# Antibody Fv design against a Rothia AAA family ATPase

The target was an AAA family ATPase from Rothia, possibly a single domain of it (residues unprefixed): MITLVTGAPASGKSTYVRYHAKPGDVIIDLDKIKEFARGDEKLAARLRTAFENRMHTLTQDVWVVRTLTNPADRELYIRRHHVARVVELRAPGEILHSRARGRGDSQEVHEVIDRWLDQNPEMGSTPER

Starting Fv (heavy chain H:, light chain L:, each numbered sequentially): VH: EVQLQQSGAELVKPGASVKLSCTASGFSLLSLSTHWVKQRPEKGLEWIGRILPLVEFPKYDPKFQDKATITADTSSNTAYLQLSSLTSEDTAVYYCAGDLDNYLDYWGQGTTLTVSS VL: DIQMTQSPASLSASVGETVTITCRASGNIGRHLAWYQQKQGKSPQLLVYNAKNLADGVPSRFSGSGSGTQYSLKINSLQPEDFGSYYCQHSVGFRATFGGGTKLEIK

Modelled complex:
């Protein structure tokens, strides 16, 4: 079973997976792969594709971590990779930006946070009022 | 909990090869970036290299490029460090270490390798 | 490749003292810095990750600080169990590059 964990940068995706994954689960953190390949974007892209192709051959439960800012791209990703469960993490924009600043993230990360929030507005769900 | 269990001490002659093992439990090795670290007596930690077992992608420090081969067997949840053309300078404790979050969260107990005439 | 310069190489201190160990990177490593403690005859253990965050179970007398290229580990009110070796490490570029280490000895 493939679970996608998505959300803006600094929304706590990796922490969520560490808390909920069971022993034997496979964790594929594609945001982390980008960091590991810093300065070599072609390698980062090749590794991402290799991980995504390999995950379909696994019998274990899989957790995939990706930001996926655009909702249409996320829907395509879910269908393409047979994602069985989606976990979307949210935090207020001020908190996300504060975490990114504390991490020393670039202005580009702050722009991704803004785009993510703009493209993924909170649905009109009712917390109990 | 993730645990890394390493193979036992080795005593080998110069010029030989050795293959050290590191078996993970608690998480799949497929999720771990597995590293190998060398520590000679009274010396610091030296990074040898790492492997991403899911895609069989190793990376080495250039100092070890021609000395070490890192592999993994995902069916046995085991990573390996092979050292070739052994000399007395290879006498050390070798650690495997796991990386889930960009840091070496999990360490094996170490394997002592002694290279002696 | 980003190199780590750790200082001092050795340090003698008494129980109850406060000590600071520093690491300088040859280039900006951002938040990708960790500190490890290695007690005599044991495997290293993670103390601090992301420069400032204490690993689980690490006493609050330890603190990490720094940004860019300069980082510090501070140990307030040294305890007997704090003596041993300390290492910084960056993970930039698919590496785990260690500093040279600091041996903290009882005075």
């Amino acid at each position: 079973m493939i679970t996608l964990v998505t959300g803006a940068p600094a929304s706590g995706k990796s922490t969520y997976v560490r808390y909920h994954a069971k022993p034997g689960d496979v964790i594929i953190d594609l945001d982390k792969i980008k960091e590991f390949a810093r300065g070599d974007e072609k390698l980062a892209a090749r590794l991402r594709t290799a991980f995504e192709n390999r995950m379909h051959t696994l019998t274990q439960d899989v957790w995939v971590v990706r930001t996926l800012t655009n909702p249409a791209d996320r829907e395509l990703y879910i269908r393409r990779h047979h994602v069985a469960r989606v976990v979307e993490l949210r935090a207020p924009g001020e908190i996300l930006h504060s975490r990114a600043r504390g991490r020393g993230d670039s202005q580009e990360v702050h722009e991704v946070i803004d785009r993510w929030l703009d493209q993924n507005p909170e649905m009109g769900s009712t917390p109990e009022r | 909990e993730v645990q890394l269990q390493q193979s036992g001490a080795e005593l080998v002659k110069p010029g030989a090869s050795v293959k050290l093992s590191c078996t993970a439990s608690g998480f799949s090795l497929l999720s771990l970036s597995t590293h190998w670290v060398k520590q000679r007596p009274e010396k610091g930690l030296e990074w040898i290299g790492r492997i991403l077992p899911l895609v069989e992608f190793p990376k080495y420090d250039p100092k070890f490029q021609d000395k070490a081969t890192i592999t993994a067997d995902t069916s046995s949840n085991t990573a390996y460090l092979q050292l070739s053309s052994l000399t007395s300078e290879d006498t050390a404790v070798y650690y495997c270490a796991g990386d889930l979050d960009n840091y070496l969260d999990y360490w094996g107990q170490g394997t002592t390798l002694t290279v002696s005439s | 490749d980003i190199q780590m310069t750790q200082s001092p190489a050795s340090l003698s201190a008494s129980v109850g003292e406060t000590v600071t160990i520093t690491c300088r990177a040859s280039g900006n490593i951002g938040r990708h810095l960790a500190w490890y403690q290695q007690k005599q005859g044991k495997s290293p253990q993670l103390l601090v990750y992301n420069a400032k965050n204490l690993a689980d179970g690490v006493p609050s007398r330890f603190s990490g600080s720094g940004s860019g290229t300069q980082y510090s580990l501070k140990i307030n009110s040294l305890q007997p169990e704090d003596f041993g070796s300390y290492y910084c490490q960056h993970s930039v570029g698919f590496r785990a590059t260690f500093g040279g280490g600091t041996k903290l000895e009882i005075k």

All structures and binding outcomes here were computed, and none was measured experimentally.

## Step 1

H:L30M (CDR-H1), H:V55I (CDR-H2), H:D101E (CDR-H3) and L:V92S (CDR-L3) raised predicted affinity over the starting design, and this variant became the template. The longer H:M30 kept V26 and also reached L58, while H:I55 stayed against helix residues A50 and F51. H:E101 retained the salt bridge to R18 but not to K32. L:S92 lost contact with R38, and L:F94 its backbone hydrogen bond to F36. Added hydrophobic packing may have outweighed these losses.

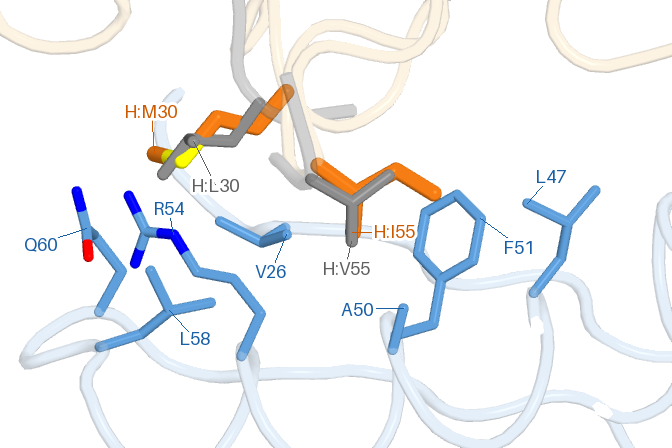
H:V55I and H:L30M near V26, A50, F51 and L58, with old side chains gray, new ones orange and target residues blue. Dashes in these pictures mark polar contacts in a single prediction; the discussion ignores those that don't recur across predictions.

## Step 2

With H:S31V (CDR-H1) and H:F57V (CDR-H2), predicted affinity was far lower than the template's, and no reliable binding mode emerged. H:S31 had hydrogen-bonded to the backbone of strand residue I27, which a valine side chain cannot do. H:F57 had rested on L47, and valine has less reach. Either loss could have been responsible.

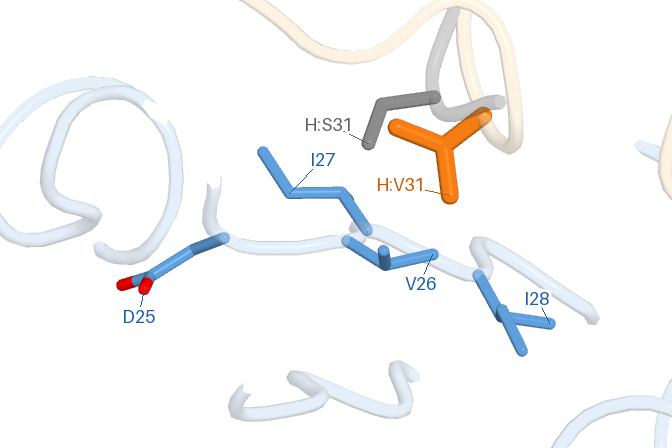
H:S31V near V26, I27 and I28, with the variant laid onto the template's pose.

## Step 3

Pairing H:F57V with L:N50D (CDR-L2) gave far lower predicted affinity. H:V57 only grazed L47, and L:D50 lost the asparagine's marginal contact with R103. The recurrence of H:F57V suggested that the large ring mattered, although it was never changed alone.

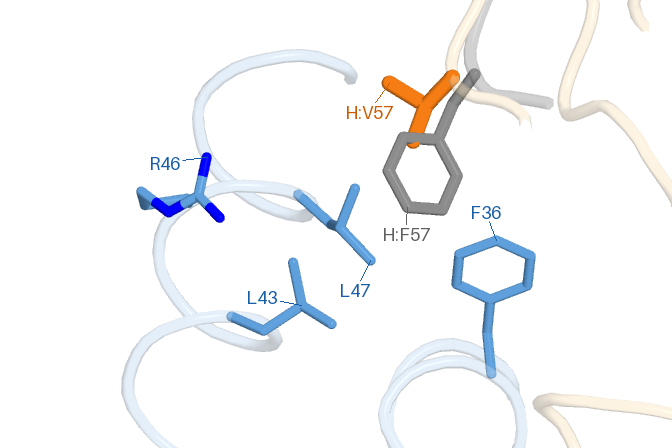
H:F57V near F36, L43 and L47.

## Step 4

H:N102L (CDR-H3) and L:G30D (CDR-L1) left predicted affinity about the same, and the template was retained. H:L102 lay against E35, whereas the asparagine had lain against F36. L:D30 gave up a faint contact with G104. Neither new side chain appeared to find a complementary partner.

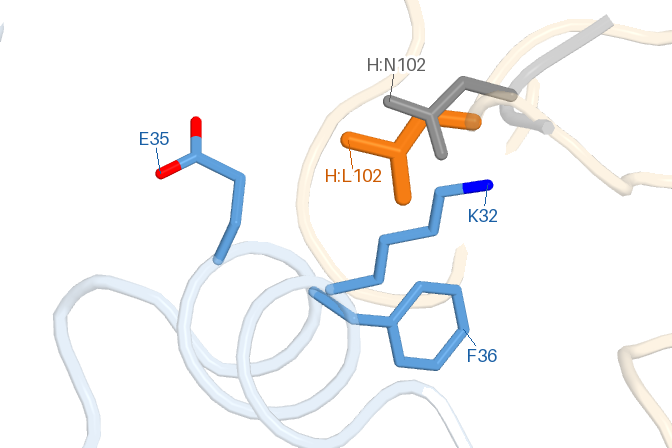
H:N102L near K32, E35 and F36.

## Step 5

Predicted affinity was lower after L:H32D (CDR-L1) and L:K52E (CDR-L2). L:H32 had brushed E35 and R38, and L:K52 had brushed G102; neither replacement made a stable contact. Such small losses explained little, although added negative charge near E35 may have been unfavorable.

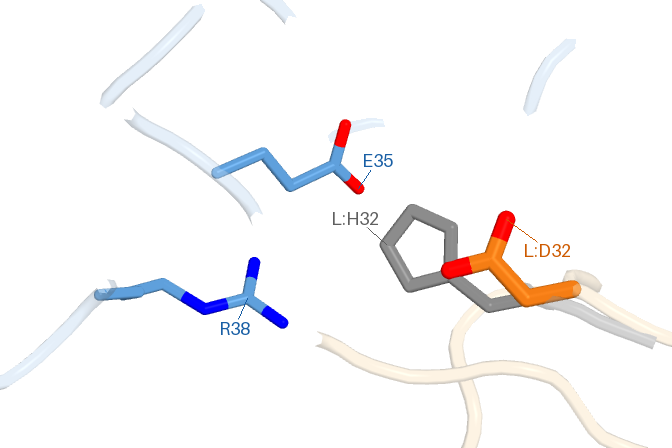
L:H32D near E35 and R38.

## Step 6

H:S28Q (CDR-H1) with H:I55K (CDR-H2) lowered predicted affinity sharply, leaving the complex without a dependable pose. H:S28 had only skimmed D25 and V26, whereas H:I55 had covered A50 and F51. Placing a charge on that nonpolar surface was the likelier cause.

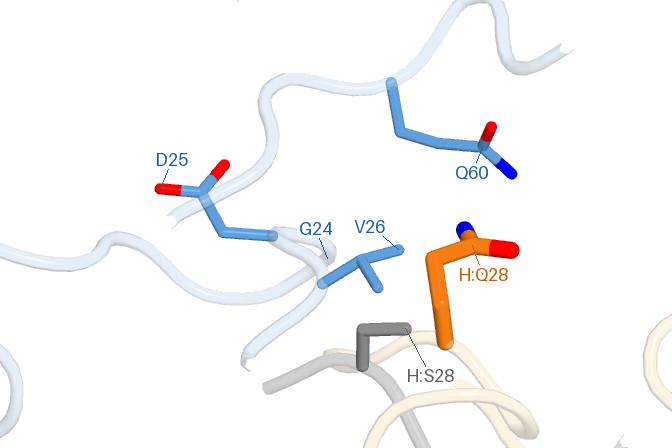
H:S28Q near G24, D25 and V26.

## Step 7

H:P58A (CDR-H2) and H:L104M (CDR-H3) produced higher predicted affinity and were carried into the template. Neither position touched the target steadily, before or after. Elsewhere, L:S91 gained a backbone hydrogen bond to R38 and L:F94 recovered its own to F36, while H:M30 left L58. The effect was presumably indirect, perhaps through loop conformation.

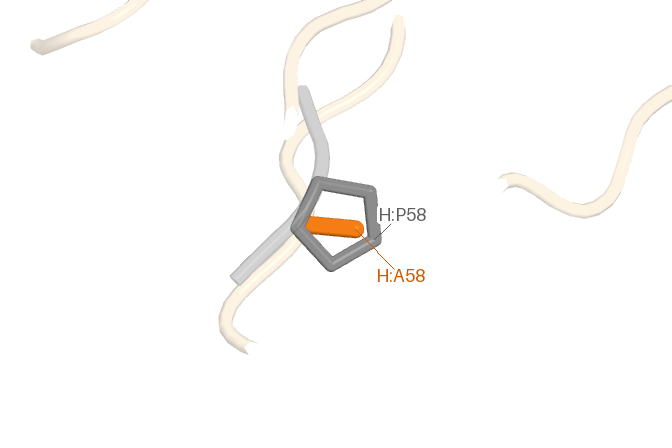
H:P58A, with no target residue close enough to be drawn.

## Step 8

The variant carrying H:S28E and H:I55D had far lower predicted affinity. It could not be placed reliably on the target. As in step 6, a charged residue replaced the isoleucine on A50 and F51, suggesting that this patch tolerated neither sign of charge. However, position H:28, beside acidic D25, also changed both times.

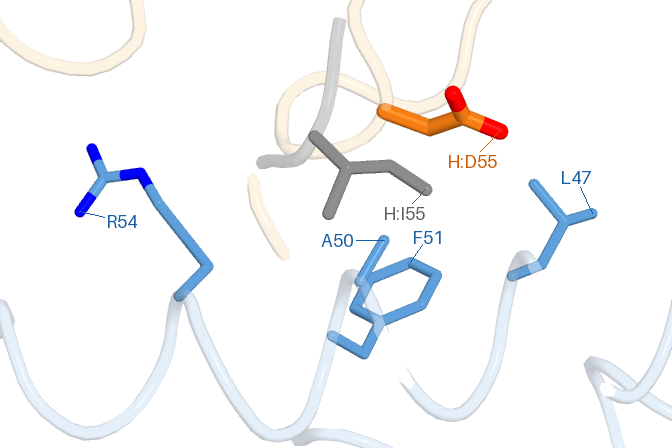
H:I55D near L47, A50, F51 and R54, with the variant laid onto the template's pose.

## Step 9

H:L52G, H:L54A, H:I55L and H:F57L, all in CDR-H2, sent predicted affinity far lower. No trustworthy pose remained. In the template, H:L52 contacted I33 and F51; H:L54 contacted I28, F51, R54 and L58; H:I55 covered A50 and F51; and H:F57 reached L43 and L47. Shrinking or reshaping them together probably removed too much of the hydrophobic core of the interface.

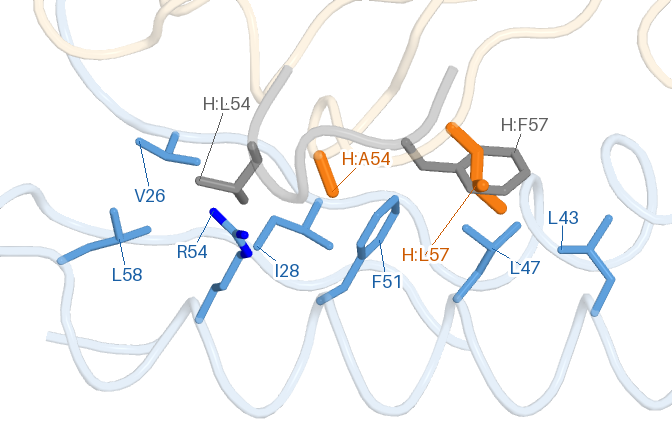
H:L54A and H:F57L near I28, L43, L47, F51 and L58.

## Step 10

Predicted affinity rose with H:D99E (CDR-H3) and L:H32K (CDR-L1), giving a new template. H:D99 had formed a salt bridge and a backbone hydrogen bond with target K32 and touched F36, but H:E99 made no stable contact. L:K32 exchanged the histidine's hydrogen bond to R38 for light contacts with E35, R103, G104 and D105. H:M30 regained L58, while the backbone bonds gained in step 7 disappeared. These contacts did not readily explain the gain, though lysine may have suited the nearby acidic residues.

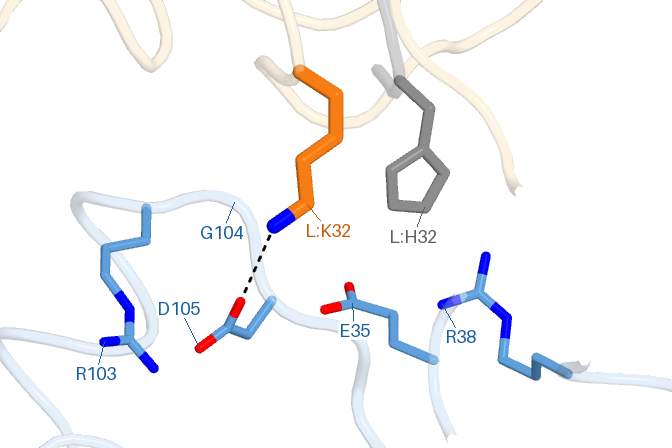
L:H32K near E35, R38, R103, G104 and D105.

## Step 11

H:S28N (CDR-H1) and H:D105E (CDR-H3) gave higher predicted affinity, and both entered the template. Where serine had made only glancing contacts, H:N28 hydrogen-bonded to the loop backbone at P23 (through its own backbone) and G24. The longer H:E105 formed a salt bridge with R18, which the aspartate had not reached. H:E99 now paired with target K32 and H:E101 touched S14, although H:L52 left F36. Both mutations plausibly contributed.

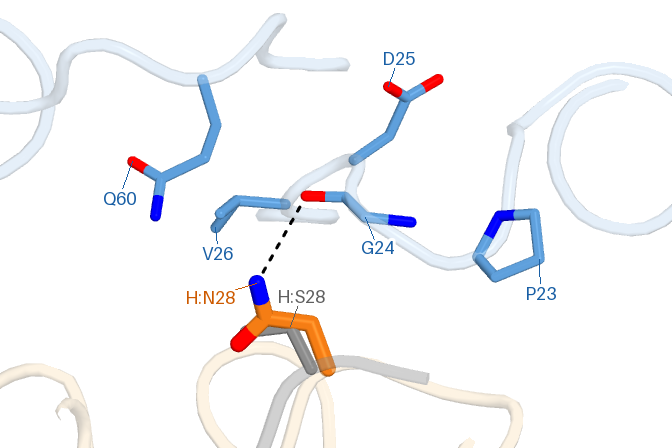
H:S28N near P23, G24, D25 and V26.

## Step 12

Introducing H:S31P and reverting with H:E99D made predicted affinity far lower. Proline, which lacks serine's hydroxyl, lost I27, and neighboring H:F27 and H:N28 also lost their hold on I27, P23 and G24. H:D99 merely brushed F36 instead of pairing with K32, and L:K32 came close to the like-charged R38. Since earlier templates had accommodated H:D99, disruption of CDR-H1 seemed the main cause.

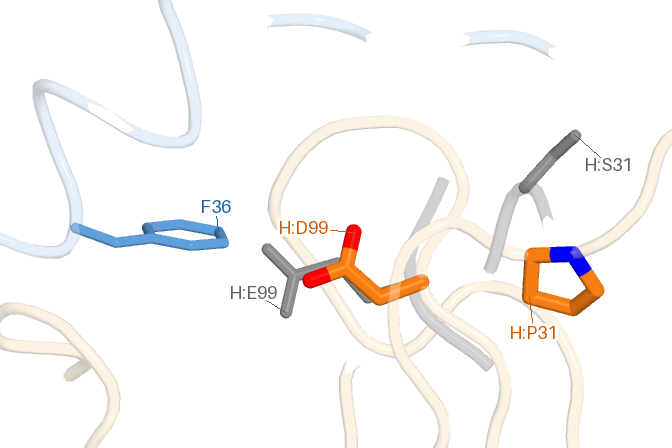
H:S31P and H:E99D near F36, with the template laid onto the variant's pose.

## Step 13

H:M30R (CDR-H1), H:E56G (CDR-H2), L:G30D and L:R31N (both CDR-L1) together lowered predicted affinity. H:R30 kept V26 but lost L58, a nonpolar partner probably better suited to methionine. Position H:56 remained off the target, and both light-chain positions stayed by G104. The salt bridges from H:E99 to target K32 and from L:K32 to target D105 were also lost, so no single cause stood out.

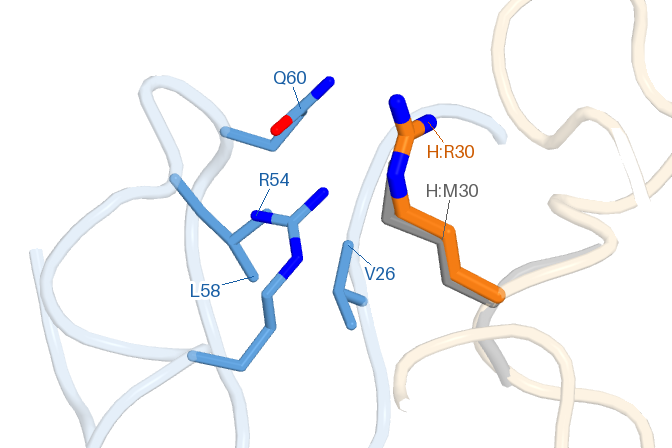
H:M30R near V26, R54 and L58.

## Step 14

For H:F27Y (CDR-H1) with H:F57D, predicted affinity was far lower. H:Y27 no longer held I27, and H:D57 lost L43 and L47, a nonpolar surface ill-suited to a carboxylate. CDR-H3 also lost contacts with K32 and R18. Any separate cost of the tyrosine hydroxyl was unresolved.

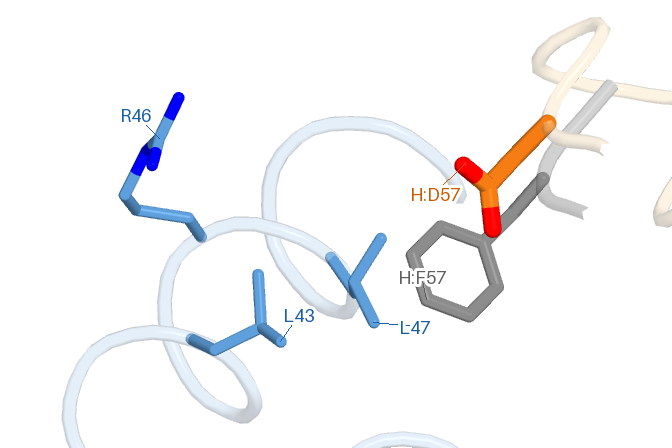
H:F57D near L43, R46 and L47.

## Step 15

H:F57L and L:F94G (CDR-L3) resulted in lower predicted affinity. H:L57 shifted from L43 and L47 to F36, which H:L52 and H:K59 also contacted. L:F94 had covered F36, A37 and L47, whereas glycine only skimmed E35 and F36. The H:E99 salt bridge to K32 was lost too. The repacking around F36 apparently could not replace the aromatic rings on L47.

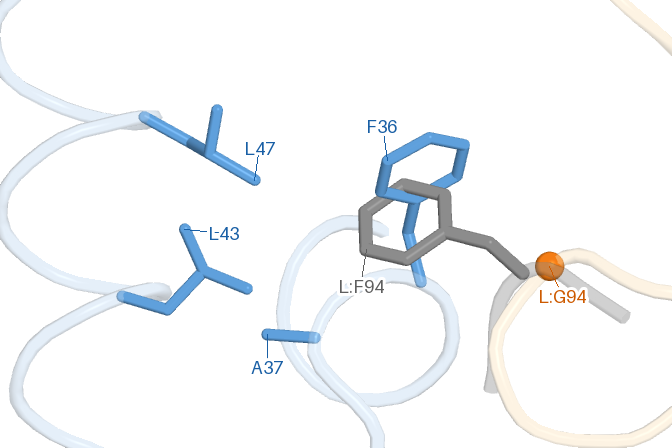
L:F94G near F36, A37, L43 and L47.

## Step 16

After the reversion H:M30L and the mutation H:L52H, predicted affinity dropped far below the template's. H:L30 kept V26 but not L58, and H:H52 kept F51 but not I33. The salt bridges to target K32 and D105 disappeared. Because the starting design had accommodated H:L30, the polar histidine in a hydrophobic site was the stronger suspect.

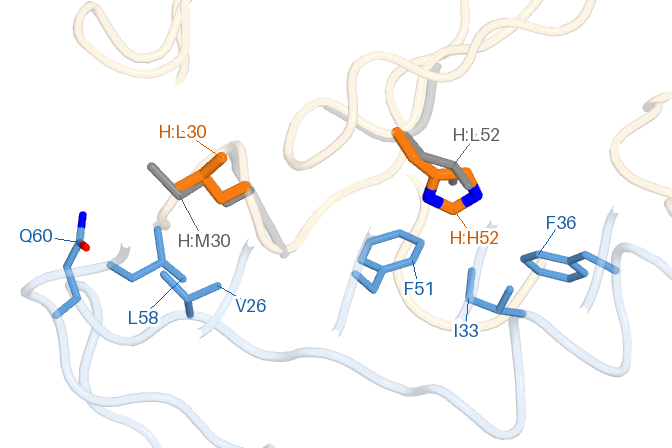
H:M30L and H:L52H near V26, I33, F51 and L58.

## Final design and target preferences

The best design was the template from step 11, with a confidently modelled interface and far higher predicted affinity than the start. It carried H:S28N, H:L30M, H:V55I, H:P58A, H:D99E, H:D101E, H:L104M, H:D105E, L:H32K and L:V92S.

Final sequence: VH: EVQLQQSGAELVKPGASVKLSCTASGFNLMSLSTHWVKQRPEKGLEWIGRILPLIEFAKYDPKFQDKATITADTSSNTAYLQLSSLTSEDTAVYYCAGELENYMEYWGQGTTLTVSS VL: DIQMTQSPASLSASVGETVTITCRASGNIGRKLAWYQQKQGKSPQLLVYNAKNLADGVPSRFSGSGSGTQYSLKINSLQPEDFGSYYCQHSSGFRATFGGGTKLEIK

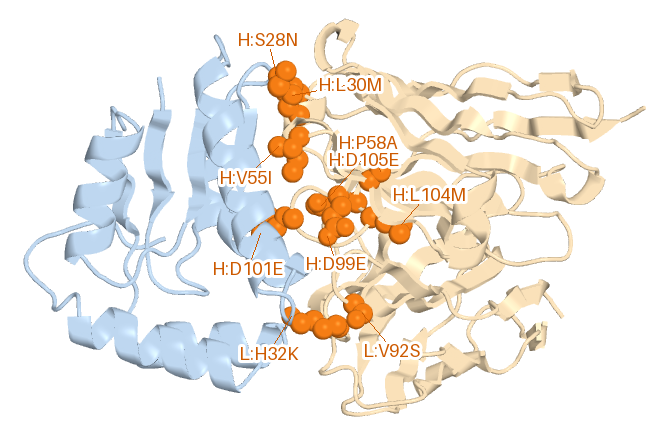
The final complex, with the target pale blue, the binder pale orange and side chains differing from the start as orange spheres.

Although mutations were never tested singly, the predictions favored bulky nonpolar side chains on the target's hydrophobic face: H:L52, H:L54 and H:I55 around F51, H:F57 on L43 and L47, and L:F94 on F36, A37 and L47. Along the adjoining strand and loop, they favored nonpolar H:F27 on I27 and H:M30 on V26 and L58, with the small polar H:S31 and H:N28 hydrogen-bonding to the target backbone.

Charge was favored where it met an opposite partner: H:E99 with target K32, H:E101 and H:E105 with R18, and L:K32 with target D105. The predictions argued against variants with charge at H:30, H:55 or H:57, smaller or more polar residues in the CDR-H2 core, or loss of the H:S31 hydroxyl or the L:F94 ring.